User: A serine sits near the start of a helix in my target, beta/gamma crystallin from Methylovirgula, facing an aspartate on a 94-residue minibinder.

The target sequence is: MRHWRMALAAALILQTAAAPAAGLLDRSANRLPDIVEQDNGGNLLSRIEFVEHHRNDYIYRLPVECFSSCTLLLGISGACVPQGAVLYFHGATIDGKLAPASLNNYAASYYPPNIRRWVAAHHALQRTSFTRMTWQQAAAIGVKVCP

The starting binder is: KKKDEDEDEDEDDEDEKKLDLDDPEDAEKIDKFLAKVIRAKKKASKKNSHKSHAELFMESLRTLSDDESDAPIKRLRKLFEKGLFSFPPLPIDQ

Co-folded model of the target and the binder:
């Protein structure tokens, strides 16, 4: 009847032990920024300009909670999502209302193809409410998980 | 070269409401206009400009709206210049 009390296991894998090389890898020319916990998005064109400026970064770590235009950071070629990250998609707005399809299609053109398919399949840019993508869902469609 | 203080007086927005994207006519005008802007920006990008896509978008929007006096399009330009379009900031706390 209740067999899963068994818990297992917490396999207390000591992350600390696995991280002795963390400082060693910092010299590999990967200048990962400090962890950003939350990014609430903001102006669409400003975010597109940021993505354009960073487009060819080899590694770009997304914020752990990434809302709205923050999700455009997935268009950076080195983009990765941290373990535990959640991404929140919705359609662009003008004056608080859902923008016309042409603007949402333009914004979506900055996503890689896997993300464009995912947001289309979930109708995520056709609503002002959030559609969530967990870091496991992102990984399942081919998004890199940050080391 | 100082600003635009003299160009804006006659285009008061008091009797013209903000963009009404619930009105199908306004929504269609804005969608068609934005599609033109996006096409013009794509054409400008193919000329191998060193400008970012966001810069090219705003330049295209300004150029095309200068030729158009339709009230929804003028209001759209003002909203874009003020940055009042976006994915809204949201909500974990709000």
């Amino acid at each position: 009847m209740r067999h899963w009390r068994m818990a297992l296991a917490a396999a207390l894998i000591l992350q600390t032990a696995a991280a002795p090389a963390a400082g060693l890898l910092d010299r590999s020319a990967n200048r990962l920024p400090d962890i950003v916990e939350q990014d609430n998005g903001g102006n669409l064109l400003s975010r597109i300009e940021f993505v354009e400026h960073h487009r060819n970064d080899y590694i770009y770590r997304l914020p752990v909670e990434c809302f709205s235009s923050c999700t455009l950071l997935l268009g950076i070629s080195g983009a990765c999502v941290p373990q535990g990250a959640v991404l929140y998609f919705h359609g662009a707005t003008i004056d608080g209302k859902l923008a016309p399809a042409s603007l949402n299609n333009y914004a979506a053109s900055y996503y890689p193809p896997n993300i464009r398919r995912w947001v289309a399949a979930h109708h995520a840019l056709q609503r002002t409410s959030f559609t969530r993508m967990t870091w496991q869902q992102a990984a399942a469609i081919g998004v890199k998980v940050c080391p | 070269k100082k600003k635009d203080e003299d160009e804006d007086e006659d285009e008061d927005d008091e009797d013209e409401k903000k963009l009404d994207l619930d009105d199908p006519e306004d929504a269609e005008k804005i969608d068609k206009f934005l599609a033109k802007v996006i096409r013009a920006k794509k054409k400008a990008s193919k000329k191998n400009s060193h400008k970012s896509h966001a810069e090219l978008f705003m330049e295209s929007l300004r150029t095309l709206s200068d030729d158009e006096s339709d009230a929804p399009i003028k209001r759209l330009r003002k909203l874009f210049e003020k940055g009042l379009f976006s994915f809204p900031p949201l909500p974990i706390d709000q």

Reply: That is target Ser102, hydrogen-bonded to binder Asp31. All structures and binding effects here are computed rather than measured. Each variant is built on the running best, initially the starting binder, and compared with it.

User: Binder Lys18, in the first helix, has no steady target contact. Is binding preserved in the K18R variant?

Reply: Yes, essentially preserved in the prediction. Arginine keeps the positive charge and makes no steady contact either. The change is not kept.

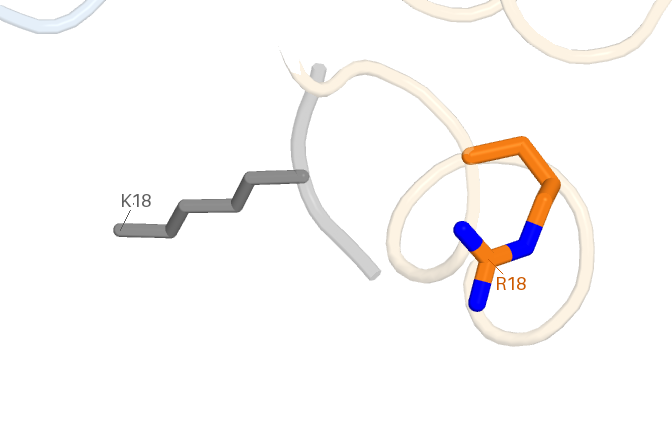
K18R, with no target residue close enough to draw; close-ups show old side chains in gray, new ones in orange and target residues in blue. Throughout, dashed lines are the polar contacts of just the one model drawn; the description keeps to bonds found in a majority of the models.

User: Besides bonding to target Ser102, Asp31 in the second helix rests against target Pro100. What is your best estimate of how D31Y affects binding?

Reply: It weakens it greatly, by this computed estimate, and no reliable pose emerges. A bulky ring probably cannot replace a small carboxylate that accepts hydrogen bonds at the start of a helix.

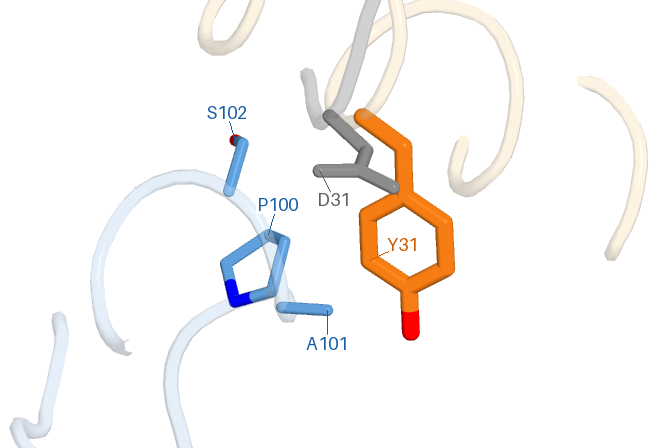
D31Y, laid onto the earlier pose, with target Pro100, Ala101 and Ser102.

User: Ile38, further along that helix, touches target Ser102 and Tyr106. Might I38F make this a weaker binder?

Reply: Yes, a much weaker one is predicted. Phenylalanine keeps both contacts and adds target Leu103, but binder Leu34 loses target Pro100. The larger ring may push the helix out of place.

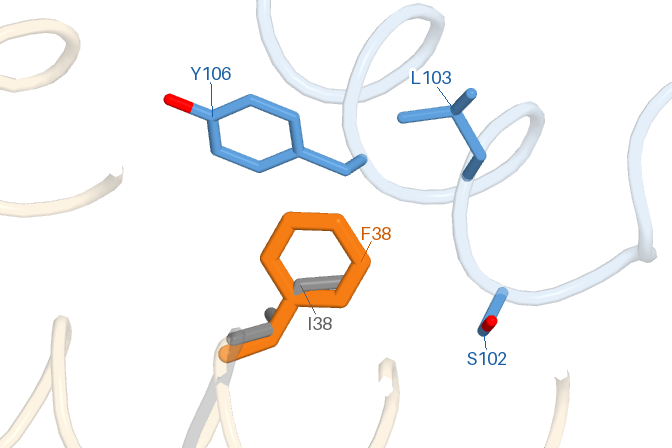
I38F with target Ser102, Leu103 and Tyr106.

User: Take L34M, I38L and P91I together. Leu34 meets target Pro100, Ile38 meets target Ser102 and Tyr106, and loop residue Pro91 meets target Phe67 and Phe130. Harmful or helpful?

Reply: Very harmful, as modelled. Met34 shifts to target Leu103, Leu38 retains only Tyr106, and Ile91 has no steady partner. All three stay hydrophobic, so shape may matter, though the blame cannot be divided.

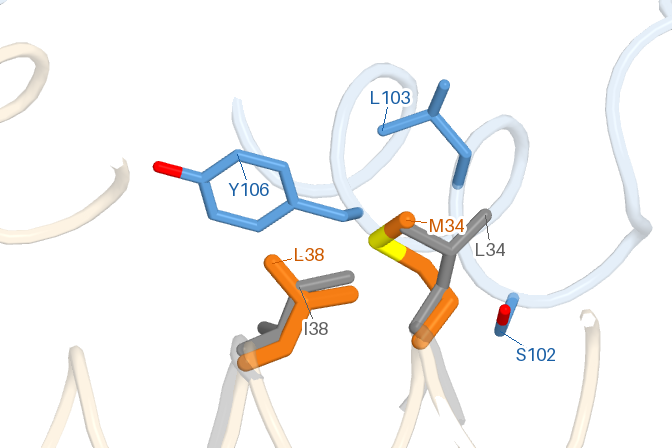
L34M and I38L with target Ser102, Leu103 and Tyr106.

User: In the binder's loops, Asp22 forms a salt bridge with target Lys97, Ser52 grazes target Glu49, and Leu84 grazes target Asp95. Is binding preserved with D22L, S52A and L84F?

Reply: No, it is predicted to fall. Ala52 settles against Glu49, while Phe84 only brushes the target. Leu22 still touches Lys97 but cannot pair with its charge, a plausible cost. The starting binder remains the running best.

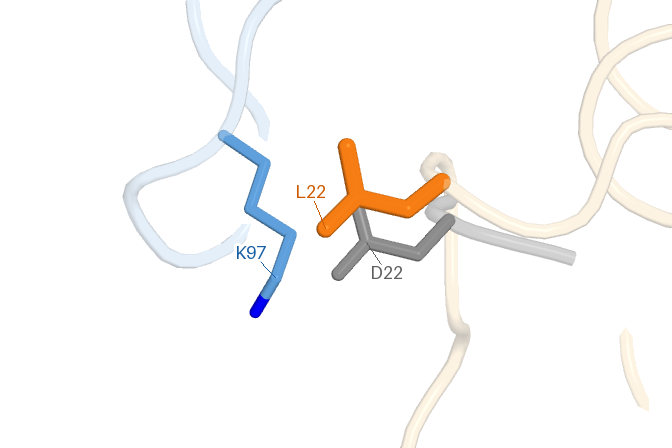
D22L with target Lys97.

User: How would you estimate L84R, F85V and P88S? Following Leu84, Phe85 lies against target Asn43, Leu44 and Leu45. Pro88 touches target His90 and Thr93, and its backbone bonds to target Ser68.

Reply: They strengthen binding, by this computed estimate, and become the running best. Arg84 forms a salt bridge and a backbone hydrogen bond with target Asp95. Val85 bonds backbone to backbone with target Leu44 and touches Ile94, while Ser88's backbone bonds to His90. Binder Phe87 also gains backbone bonds to target Gly42 and Ser69. The loop seems to seat more closely, though no single change can claim the credit.

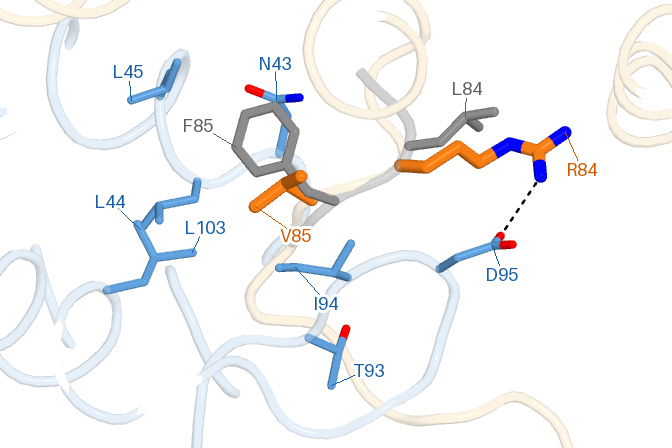
F85V and L84R with target residues including Leu44, Ile94 and Asp95.

User: I wonder whether L34V, F80Y and R84Y make a weaker binder. Leu34 contacts target Pro100, Phe80 in the fourth helix contacts target Leu45 and Leu103, and Arg84 pairs with target Asp95.

Reply: Yes, far weaker in the model. Val34 trades Pro100 for Leu103, Tyr80 keeps only Leu45, and Tyr84 loses both the salt bridge and the backbone bond. Any of these losses could contribute.

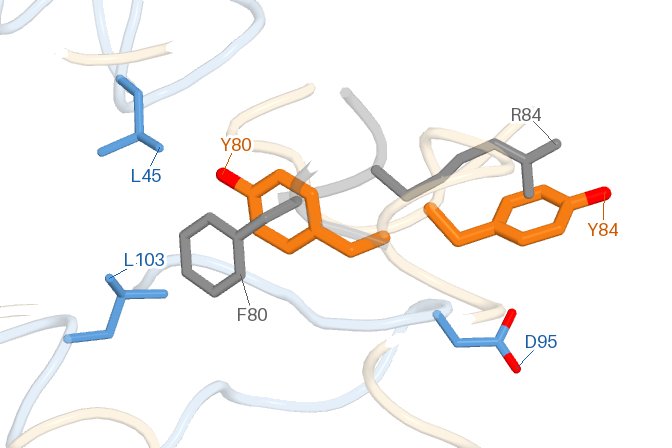
R84Y and F80Y with target Leu45, Asp95 and Leu103.

User: Is L34M alone, replacing the leucine against target Pro100, harmful or helpful?

Reply: Harmful, the prediction says. Methionine reaches target Ser102 and Leu103 but leaves Pro100. Valine loses that contact too, suggesting that leucine's particular length and branching suit the proline ring.

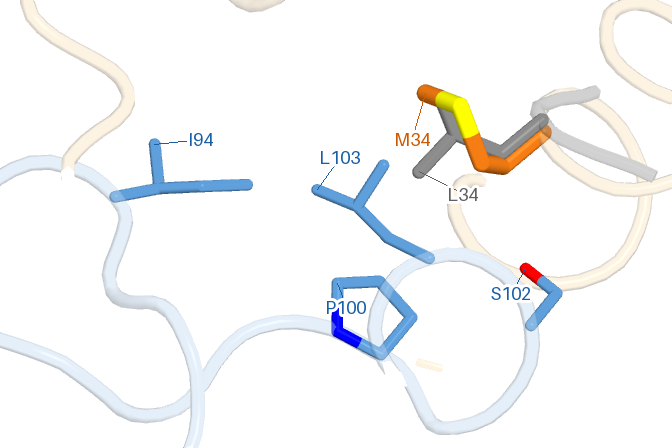
L34M with target Ile94, Pro100, Ser102 and Leu103.

User: Binder Asp20 now just skims target Lys97, loop neighbor Leu21 touches target Ile94 and Lys97, and Arg84 pairs with target Asp95. Does binding survive D20E, L21A and R84L?

Reply: It is reduced, as modelled. Neither Glu20 nor Ala21 holds a steady contact, and Leu84 keeps the backbone bond without the salt bridge. Lost hydrophobic contact and lost charge pairing are both plausible causes.

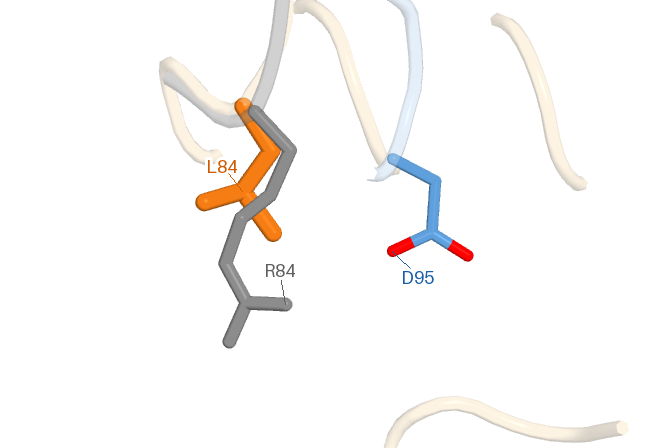
R84L with target Asp95.

User: What is your estimate for L21F, F57V and L79I? Leu21 meets target Ile94 and Lys97, Phe57 in the third helix meets target Leu45 and Tyr106, and Leu79 in the fourth meets target Ile94 and Asp95.

Reply: Binding is predicted to weaken sharply, with no trustworthy pose to inspect. Shrinking Phe57 could leave a hydrophobic gap, and valine and isoleucine suit helices less well than leucine, but these are guesses.

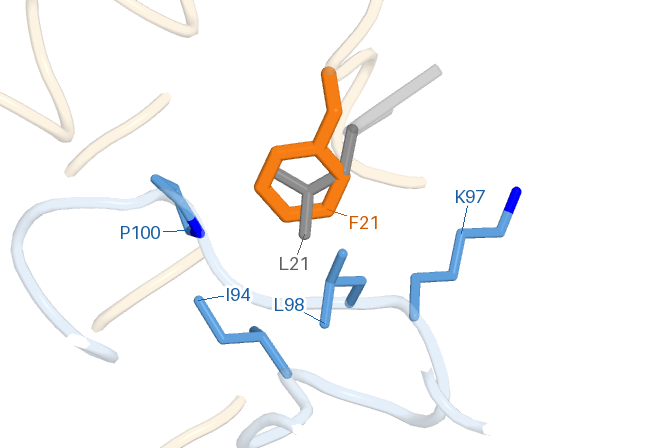
L21F, laid onto the earlier pose, with target Ile94, Lys97, Leu98 and Pro100.

User: Would D31W, R75S and L90S make a weaker binder? Asp31 bonds to target Ser102, Arg75 in the fourth helix grazes target Asp95, and loop residue Leu90 touches target Gly96.

Reply: Yes, predicted binding drops steeply. Neither serine holds a contact. Trp31 lies against target Ala101 and Ser102 and keeps its backbone bond, but the side-chain hydrogen bonds vanish. That echoes D31Y, although the other changes may contribute.

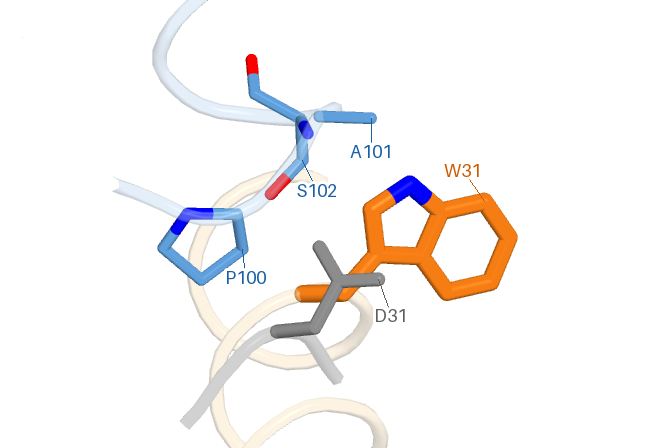
D31W with target Pro100, Ala101 and Ser102.

User: Loop residue Phe87 nestles among target Leu44, Ser68, Ser69, Leu72, Gly91, Ala92 and Ala107, with backbone bonds to Gly42 and Ser69. Is F87H harmful or helpful?

Reply: Neither; it is roughly neutral in the prediction and is not kept. Histidine retains the backbone-to-backbone bonds and loses several hydrophobic contacts. A new hydrogen bond to the backbone of target His90 may compensate.

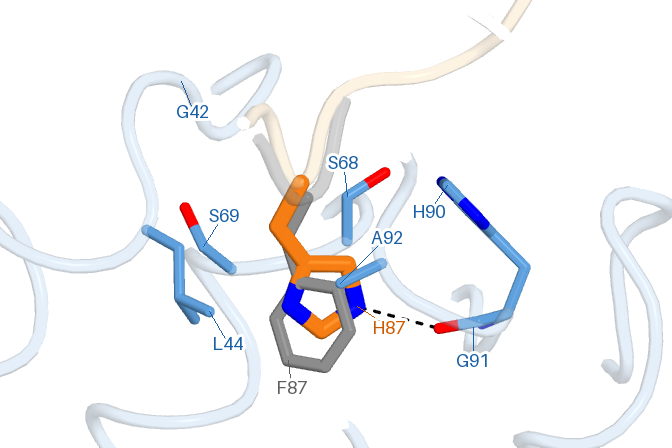
F87H with target residues including Gly42, Ser69, His90 and Ala92.

User: Is binding preserved when F87M puts methionine in that same pocket?

Reply: Preserved and improved, as predicted, so this becomes the running best. Met87 keeps the backbone bonds and touches target Ser68, Ser69, Gly91 and Ala92. Elsewhere, binder Ser88 gains a bond to target Gly42, and binder Phe57 reaches target Leu103. Methionine itself touches less than phenylalanine does, so perhaps its flexibility lets the loop settle.

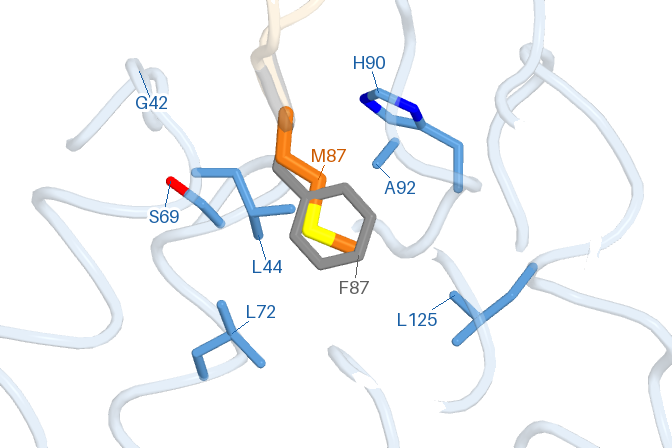
F87M with target residues including Gly42, Leu44, Ser69 and Ala92.

User: Phe57 now lies against target Leu45, Leu103 and Tyr106. What is your best estimate for F57N?

Reply: A large weakening, by this computed estimate, with no dependable pose. Small, polar asparagine is probably a poor cover for that hydrophobic patch.

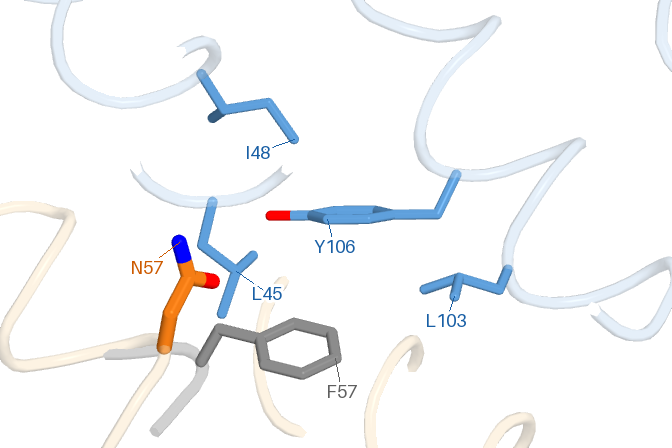
F57N, laid onto the earlier pose, with target Leu45, Ile48, Leu103 and Tyr106.

User: Might H53Y, S86I and S88E weaken the binder? His53, in the third helix, touches target Glu52 and hydrogen-bonds to target Tyr110. Ser86 bonds to target Thr93, and Ser88 to target Gly42 and His90.

Reply: Yes, a weaker binder is predicted. Tyr53 gains a backbone bond to Glu52 but loses the bond to Tyr110. Ile86 keeps only its backbone-to-backbone bond with Thr93, and Glu88 touches Gly42 without bonding to it. Larger side chains may disturb this polar network.

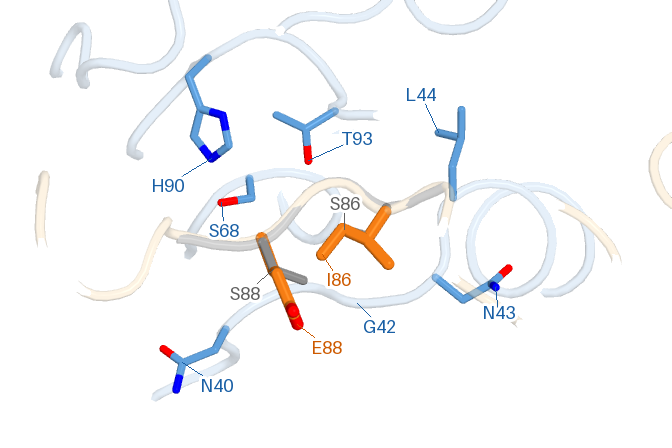
S86I and S88E with target residues including Gly42, His90 and Thr93.

User: Are E16R, L21F and F57W harmful or helpful? Glu16, in the first helix, sits near the like charge of target Asp95. Leu21 touches target Ile94, Lys97 and Pro100, and Phe57 covers its hydrophobic patch.

Reply: Harmful, in the model. Arg16 removes the likely repulsion but finds no steady partner. Phe21 and Trp57 keep their predecessors' contacts, while binder Lys41 loses target Tyr106 and Tyr110. Extra bulk may displace neighbors, but the cause is not isolated.

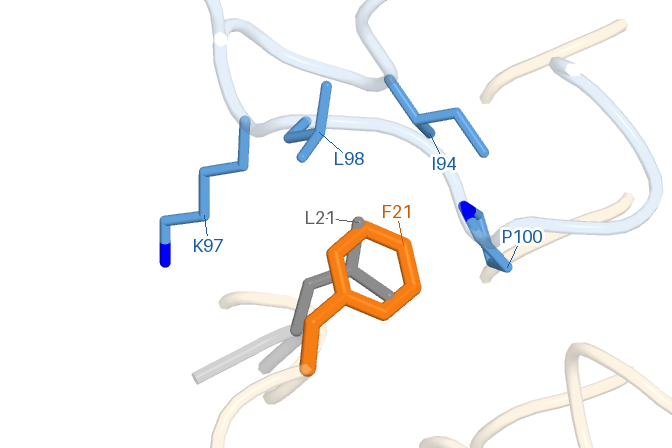
L21F with target Ile94, Lys97, Leu98 and Pro100.

User: Ala35, in the second helix, only brushes target Ser102. Is binding preserved with A35D?

Reply: Yes, the prediction is essentially unchanged. Aspartate also just brushes Ser102, so this edge position seems to tolerate a charge. The running best stays as it is.

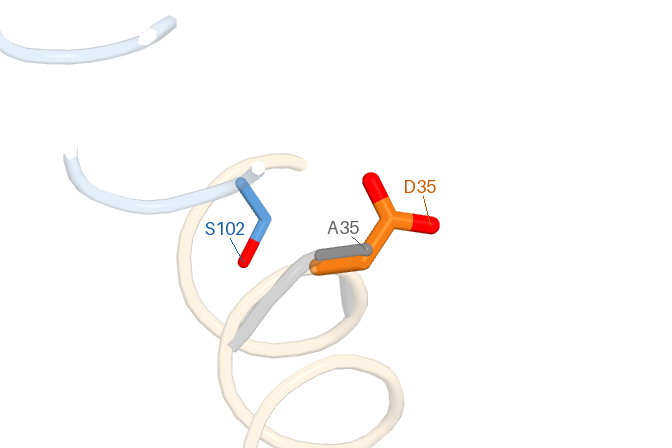
A35D with target Ser102.

User: How do you estimate D22W, D31E and R84Y? Asp22 and Arg84 form salt bridges with target Lys97 and Asp95, respectively, and Asp31 bonds to target Ser102.

Reply: They greatly weaken predicted binding. Trp22 still touches Lys97 and Tyr84 keeps its backbone bond, but both salt bridges disappear, a likely cost. Glu31 still hydrogen-bonds to Ser102 and reaches the backbone of target Ala101, so its own effect is unclear.

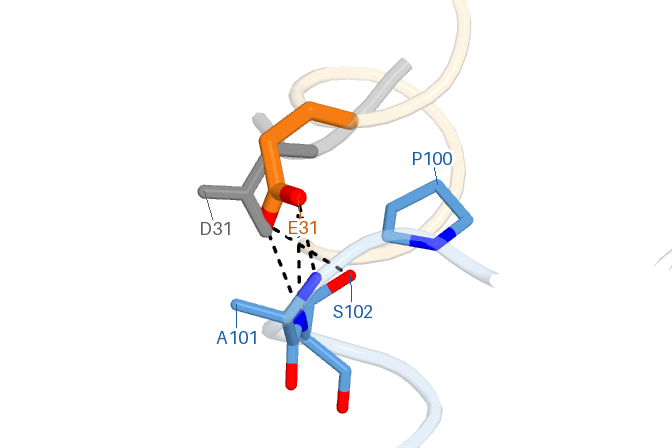
D31E with target Pro100, Ala101 and Ser102.

User: Which design comes out best overall?

Reply: The one carrying L84R, F85V, F87M and P88S. It is predicted to bind far better than the starting binder, with a confidently modelled interface.

Its sequence is: KKKDEDEDEDEDDEDEKKLDLDDPEDAEKIDKFLAKVIRAKKKASKKNSHKSHAELFMESLRTLSDDESDAPIKRLRKLFEKGRVSMSPLPIDQ

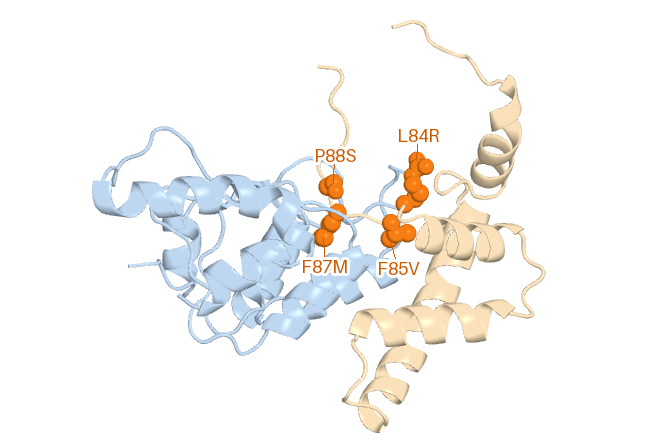
The final complex, with the target pale blue, the binder pale orange and side chains that differ from the start as orange spheres.

User: What does this target want from a binder?

Reply: The predictions favor a loop at binder positions 84 to 88 that hydrogen-bonds along the target's backbone. It does best with arginine at 84 facing target Asp95, valine at 85, serines at 86 and 88, and flexible methionine at 87. Of these, only position 87 is tested alone.

On the binder's helices, they favor Asp31 at target Ser102, Leu34 on target Pro100, Ile38 against target Tyr106, and Phe57 over target Leu45, Leu103 and Tyr106. Combined changes give less certain support for Leu21 against target Ile94 and Asp22 opposite target Lys97.

They disfavor bulky rings at 31 or 38, methionine at 34, a small polar residue at 57 and, more tentatively, giving up either salt bridge.